# Mutations in a minibinder against a bacterial flavin reductase

The target is a bacterial protein of the flavin reductase family. The binder, a 63-residue miniprotein, meets it at a site made mostly of loops, where prolines, alanines and exposed backbone lie among charged side chains.

Target sequence: MEVQVTKVTRKPTTALYPVPAVMVSCGTGARANIITLAWVGTLCSEPPLVGISVRPGRYSHELIVETGEFVINLPDAEQARWVDHCGIVSGRDEDKWAACGFTPAPAVEVRAPIIAECPVNIECRVQQTLSLGSHDLFIGQVVAVQVDEAVLDERGRIDLTRARPFAYLNGEYRQVGELLGRIGYSRVSVQP

Starting binder: VVSDLFDDLDVLRRWAAYLIRRNEARGGRKLPPFTPSEQEAYERLRALDPEIGERLRRAVKPN

The predicted pose of the binder on its target:
Amino acid sequence: MEVQVTKVTRKPTTALYPVPAVMVSCGTGARANIITLAWVGTLCSEPPLVGISVRPGRYSHELIVETGEFVINLPDAEQARWVDHCGIVSGRDEDKWAACGFTPAPAVEVRAPIIAECPVNIECRVQQTLSLGSHDLFIGQVVAVQVDEAVLDERGRIDLTRARPFAYLNGEYRQVGELLGRIGYSRVSVQP
Amino acid sequence: VVSDLFDDLDVLRRWAAYLIRRNEARGGRKLPPFTPSEQEAYERLRALDPEIGERLRRAVKPN
Repeated sequence: MEVQVTKVTRKPTTALYPVPAVMVSCGTGARANIITLAWVGTLCSEPPLVGISVRPGRYSHELIVETGEFVINLPDAEQARWVDHCGIVSGRDEDKWAACGFTPAPAVEVRAPIIAECPVNIECRVQQTLSLGSHDLFIGQVVAVQVDEAVLDERGRIDLTRARPFAYLNGEYRQVGELLGRIGYSRVSVQP
Repeated sequence: VVSDLFDDLDVLRRWAAYLIRRNEARGGRKLPPFTPSEQEAYERLRALDPEIGERLRRAVKPN
């Protein structure tokens, strides 16, 4: 009888997928840079806090430490190639704005530029930094959120068919699939 | 206060070109008014390249 398997035990590793893939802009002046990060998350709603994990050897790490600011730019699916590029090429070696065709634009609250082509821009000031090992966690307070009006529906909500978000999952970039339900649907009776 | 990145004329022109393209993609409907930071960047642009500055001004609603 070749009955089905139980679980396979793996070594301790980073296995939390799917996750977003975001482009973080940082720095001011000619040194402004873009870095792609997958290790990003919302940490608190009041105050609104996010976290990004960055290796100390990355060019953007230095820029974030110097300025105390960063912008999380949420890409659309058309930008996935450049999201990948910005994760593997160093801003020490390349002007990523020019190479990717991204436009720096003035932010509302921070000096770091936004990426104008990204439908959502989340402006952050570093509140705390924790050394974790291979990465430092920057905990940022959200000080402004900009949303491209082209991705909003008539009620001012983000329209996913216009925004076209995608996730990172085990070496792959994939768009969000079909709707499974809206928050609270589990409490609605389906009986007639 | 806007970043010193926006002292660079090439940066200002790229930003302006982006906004002008957005205005054209909307059938010429004006873009929302400049934020304070955008107003500062616009004033730098118009001082350095008045022709592009005027084109951008026409694409954006007045404050």

All structures here are predictions, and each mutation's effect comes from comparing computed interfaces, not from measurement. Each candidate is judged against the parent, the best design up to that point.

## Candidate 1: R14→F

Binder R14, in the first helix, hydrogen-bonds to the backbone of target F102. With phenylalanine there, the modelled interface deteriorates sharply and the binder has no reliable placement. The ring cannot donate that hydrogen bond, which may explain the loss.

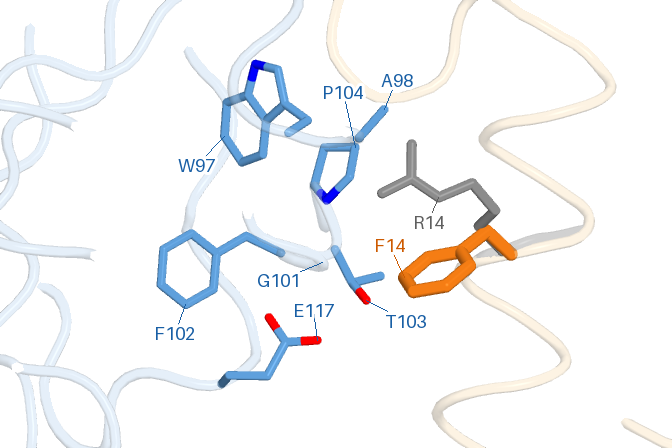
R14→F laid onto the parent's pose near target W97, F102 and T103, with the old side chain gray, the new one orange and target residues blue. In every panel, a dashed line is a polar contact in that particular model; only those that persist from model to model count as bonds in the text.

## Candidate 2: S3→D/S37→M/E38→I

In the binder's N-terminal loop, S3 rests against target T28 and hydrogen-bonds to the G29 backbone. In the second helix, S37 bonds to the backbone of target A107, and E38 lies against target P106.

The predicted effect is negative, and the pose becomes uncertain. Losing the serine hydroxyls is a plausible cause, but no single mutation can be blamed.

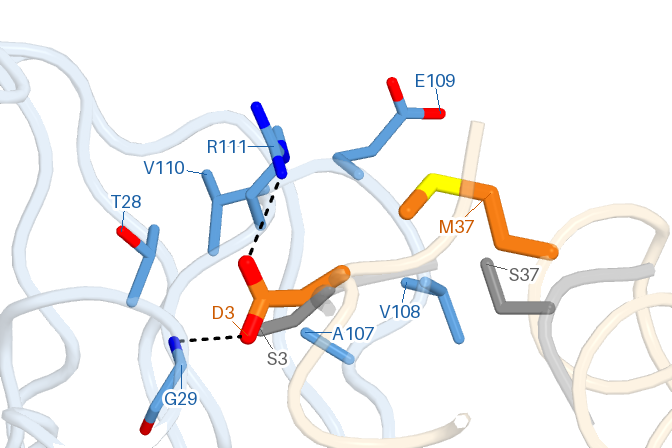
S3→D and S37→M with target T28, G29 and A107 to R111.

## Candidate 3: D4→E

Binder D4 forms a salt bridge with target R111. The glutamate variant is predicted to bind much more tightly and becomes the parent.

The salt bridge persists, while binder S3 and L5 gain hydrogen bonds to the backbone of target T28, and L5 leaves target P104. The extra methylene probably lets the charges pair while the loop settles against the target backbone.

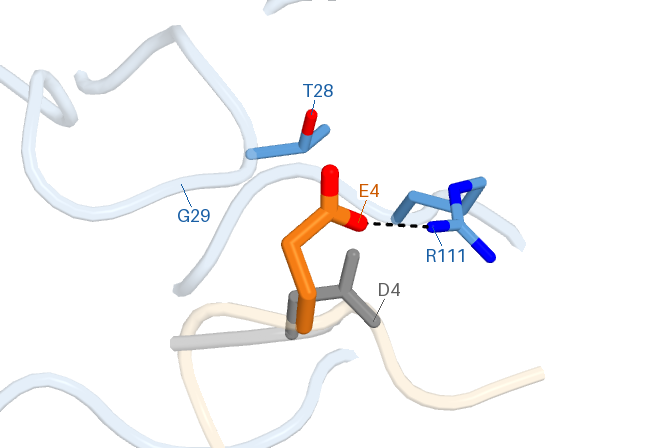
D4→E with target T28, G29 and R111.

## Candidate 4: R22→K/S37→H

Binder R22 pairs with target D148, and S37 bonds to the backbone of target A107. The modelled interface deteriorates, so the parent stays.

K22 keeps the salt bridge, H37 keeps the hydrogen bond and adds contact with target E109, and binder L5 returns to target P104. These contacts do not explain the decline.

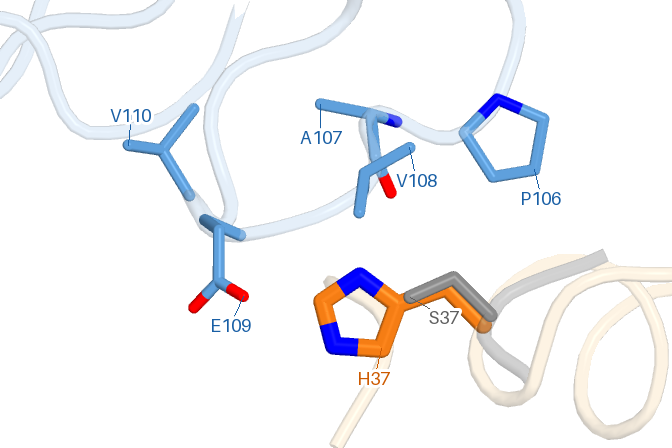
S37→H beside target P106 to V110.

## Candidate 5: L5→F/F6→Y

Binder L5 makes a backbone hydrogen bond with target T28 and touches G29 and P113. Binder F6 covers target P104, A105, P106 and P113. This candidate is predicted to bind far more weakly.

F5 moves onto target P104 to P106, leaving Y6 without a stable contact. Binder V11 reaches target P104 and R14 pairs with target D95, but the hydrogen bonds to target T28 disappear, as does the bridge from binder R26 to target E149. The loop seems to slip out of register, perhaps because tyrosine's hydroxyl suits the nonpolar patch poorly.

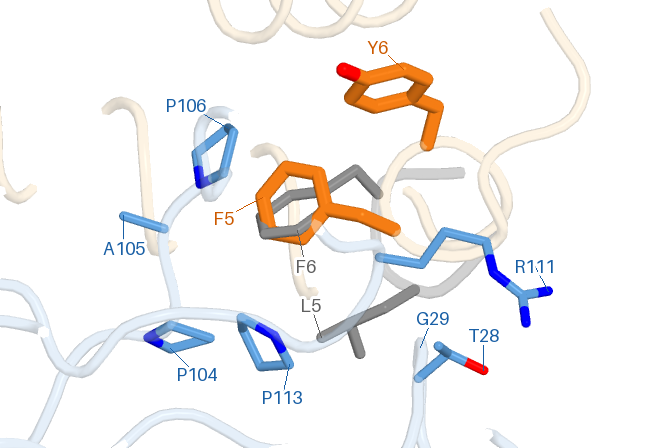
L5→F and F6→Y with target T28, G29, P104 to P106 and P113.

## Candidate 6: R14→S/S37→A

In this parent's model, binder R14 only grazes target W97, A98, T103 and P104, while S37 bonds to the backbone of target A107. The predicted effect is strongly negative.

S14 just brushes target T103, and A37 has only faint contact with target P106 and A107. Alanine cannot replace the hydroxyl's bond and serine lacks arginine's reach and charge, so either could contribute.

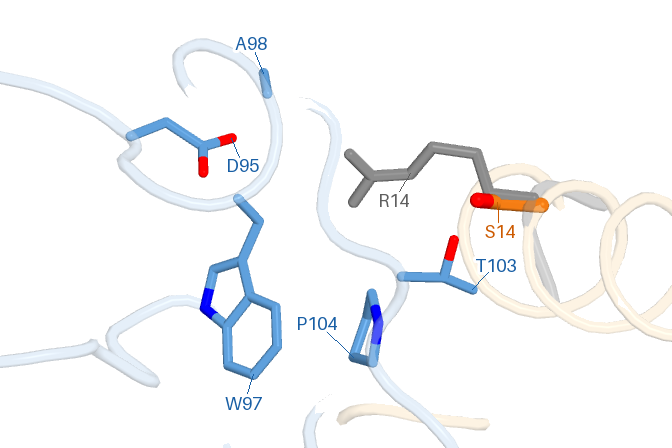
R14→S with target D95, W97, A98, T103 and P104.

## Candidate 7: D7→N/S37→N

Binder D7 has no lasting contact with the target, and S37 bonds to the backbone of target A107. The modelled interface improves, and both mutations are carried forward.

N37 bonds to the backbone of both target A107 and V108, and binder S3 gains a bond to the backbone of target R111. An amide can both donate and accept hydrogen bonds, which suits an exposed loop. N7 still makes no steady contact, though removing its charge could help indirectly.

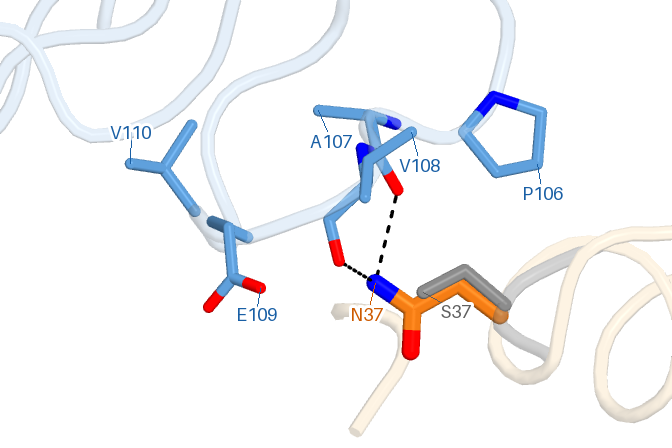
S37→N beside target P106 to V110.

## Candidate 8: F6→I/V11→L/N37→I

Binder F6 covers target P104 to P106 and P113, V11 skims target P104, and N37 bonds to the backbone of target A107 and V108. Predicted binding is much weaker, with no dependable pose. Removing an aromatic ring and a hydrogen-bonding amide together probably costs too much, though the mutations cannot be separated.

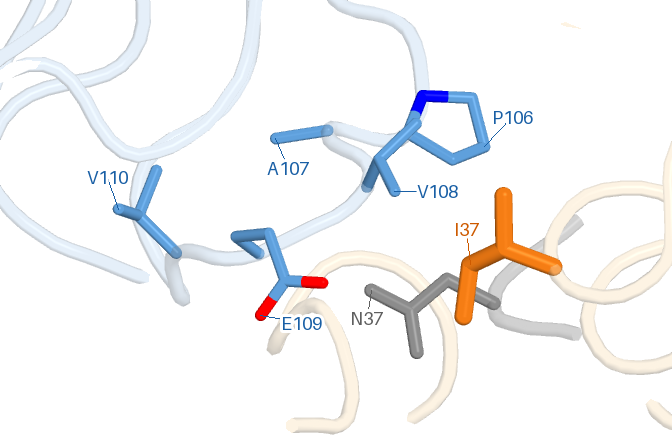
N37→I beside target P106 to V110.

## Candidate 9: F6→L/R14→P/E38→H

Binder F6 sits on the target's proline patch, R14 bonds to the backbone of target F102, and E38 touches target P106. The modelled interface deteriorates severely, and the binder's position is unresolved. Proline removes the arginine's bond and may distort the first helix, while leucine lacks the flat face of F6. Neither explanation is isolated here.

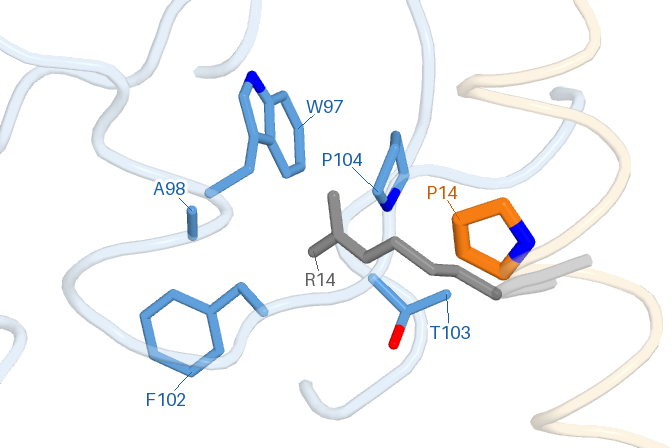
R14→P with target W97, A98 and F102 to P104.

## Candidate 10: V1→D/P32→Y

Binder V1 makes only glancing contact with target R111, and loop residue P32 has no steady partner. Predicted binding is essentially unchanged, and the parent is kept.

D1 forms a salt bridge with target R111, and binder V2 bonds to that residue through its backbone. Y32 lies against target E149 and hydrogen-bonds to it. Such peripheral polar contacts may only repay the cost of displacing water and ordering flexible segments.

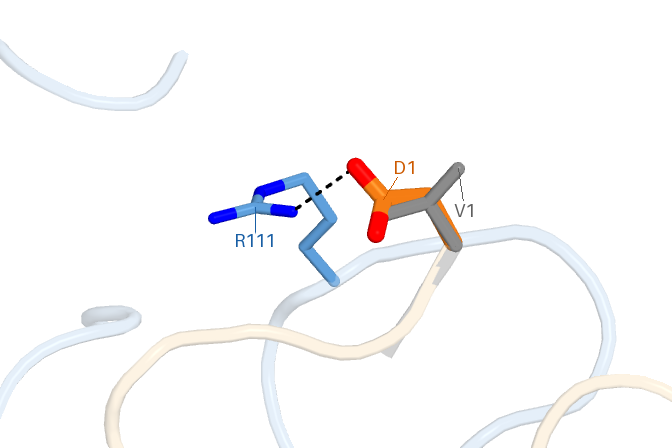
V1→D with target R111.

## Candidate 11: L5→F/F6→W/D8→N

Binder L5 makes a backbone bond with target T28 and touches G29, P104 and P113. Binder F6 covers target P104 to P106 and P113, while D8 has no stable contact. The predicted effect is positive, and this candidate becomes the parent.

F5 bonds through its backbone to target T28 and G29, and contacts R31, A32, P104 and P113. W6 covers target P104 to P106, and N8 remains unengaged. Binder E4 gains contact with target G29, while S3 loses its bond to target R111. The larger residue at position 5 plausibly fills the space between the target loops better. F5 also appears in candidate 5, so its value seems to depend on its neighbours.

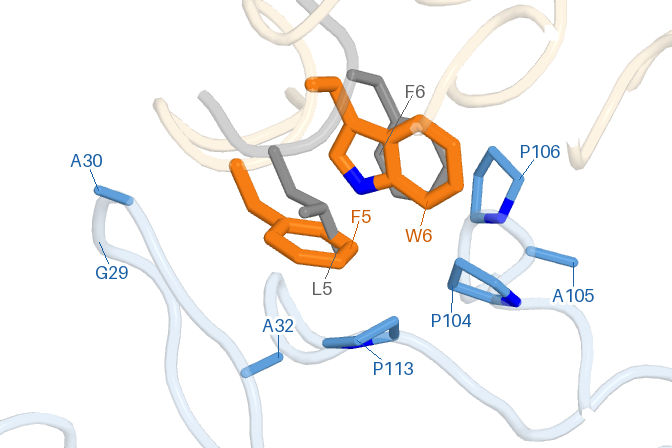
L5→F and F6→W with target G29, A32, P104 to P106 and P113.

## Candidate 12: S3→L/F5→M/W6→Y

Binder S3 bonds to the backbone of target T28 and touches T28 and R111. Binder F5 spans the target's T28 and P104 loops, and W6 lies on target P104 to P106. The binder is predicted to hold much more weakly.

L3 only brushes target P106. M5 touches target G29, P104 and P113 but lacks the backbone bonds. Y6 gains hydrogen bonds to the backbone of target P104 and A105, which apparently cannot make up for the lost hold on target T28.

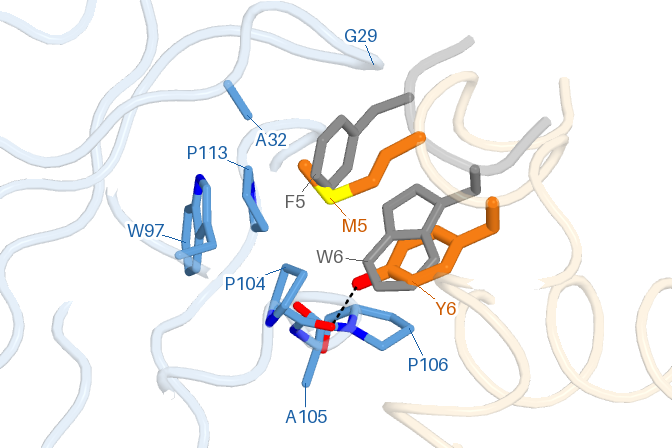
F5→M and W6→Y with target G29, A32, P104 to P106 and P113.

## Candidate 13: W6→F

Binder W6 rests on target P104, A105 and P106. Restoring phenylalanine leaves the modelled interface about level, so W6 stays.

F6 covers the same residues and target P113. Binder V2, F5 and V11 gain contacts with target P106, W97 and P104, respectively. Either ring appears to serve, which suggests that the gain in candidate 11 comes from F5, N8 or both.

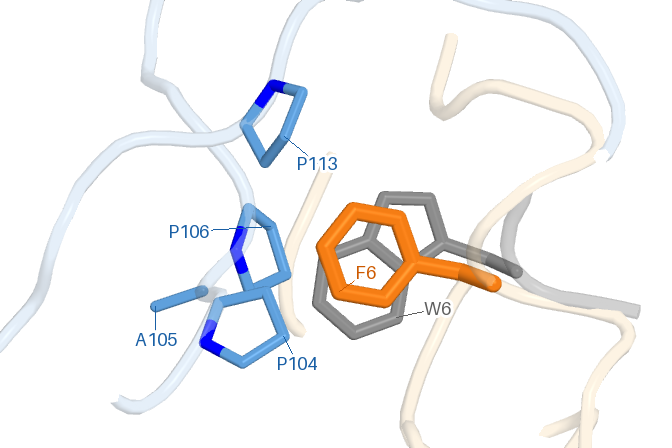
W6→F with target P104 to P106 and P113.

## Candidate 14: W15→R/N37→H

Binder W15, in the first helix, lies against target A105 and P106, and N37 bonds to the backbone of target A107 and V108. The predicted effect is heavily negative, and no trustworthy pose emerges. A charged side chain probably suits this nonpolar surface poorly, but H37 also features in candidate 4's decline and may share responsibility.

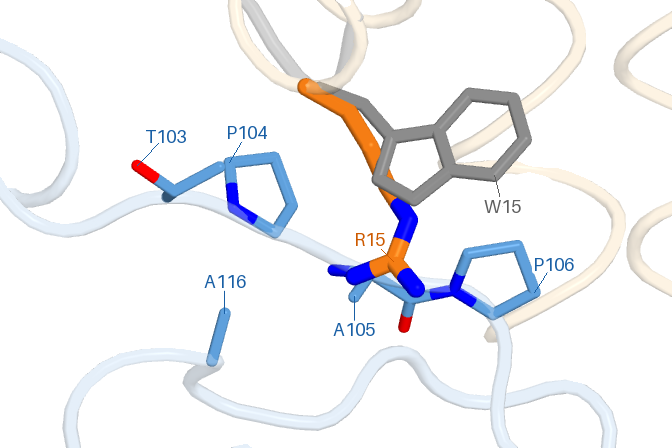
W15→R laid onto the parent's pose, with target T103 to P106 and A116.

## Candidate 15: S3→R

Binder S3 bonds to the backbone of target T28 and sits against T28 and R111. With arginine, the modelled interface deteriorates markedly.

R3 merely grazes target G29 and A30. Binder E4 leaves target G29, and F5, though now resting against G29, loses its backbone bond there and its contact with target R31. Arginine is probably too bulky for serine's place and may be repelled by target R111.

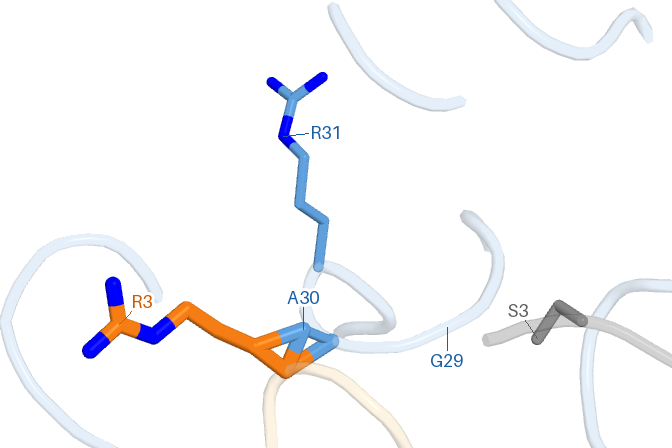
S3→R, with the old binder laid onto the new pose, beside target G29, A30 and R31.

## What the predictions favor

The best design is candidate 11, which carries D4→E/L5→F/F6→W/D7→N/D8→N/S37→N and is predicted to bind much more tightly than the start, in a confidently modelled pose.

Final binder: VVSEFWNNLDVLRRWAAYLIRRNEARGGRKLPPFTPNEQEAYERLRALDPEIGERLRRAVKPN

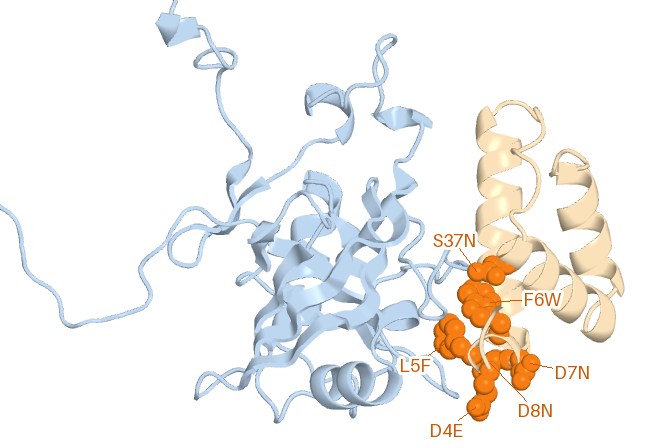
The final complex, with the target pale blue, the binder pale orange and side chains that differ from the start as orange spheres.

The predictions favor a binder loop that hydrogen-bonds to the backbone of target T28 and G29, with a small serine at position 3 and glutamate at 4. In the final model, E4 rests on target G29 without its earlier salt bridge, so its value may lie in positioning the loop. The target's proline-rich patch favors aromatic cover: phenylalanine at binder position 5, phenylalanine or tryptophan at 6, and tryptophan at 15.

Polar contacts surround this core. Binder R14 finally pairs with target D95 and bonds to the backbone of W97 and F102, while binder N37 engages the backbone of target A107 and V108. Binder Y18 lies on target T103, A116 and E117, and binder R22 and R26 pair with target D148 and E149, although Y18 and R26 are never mutated.

The predictions argue most directly against arginine at binder position 3 and phenylalanine at 14. On evidence from combined mutations, they also disfavor other replacements at those positions, tyrosine or aliphatic residues at 6, arginine at 15, and histidine or nonpolar residues at 37. Extra polar contacts at the edge bring no clear predicted gain.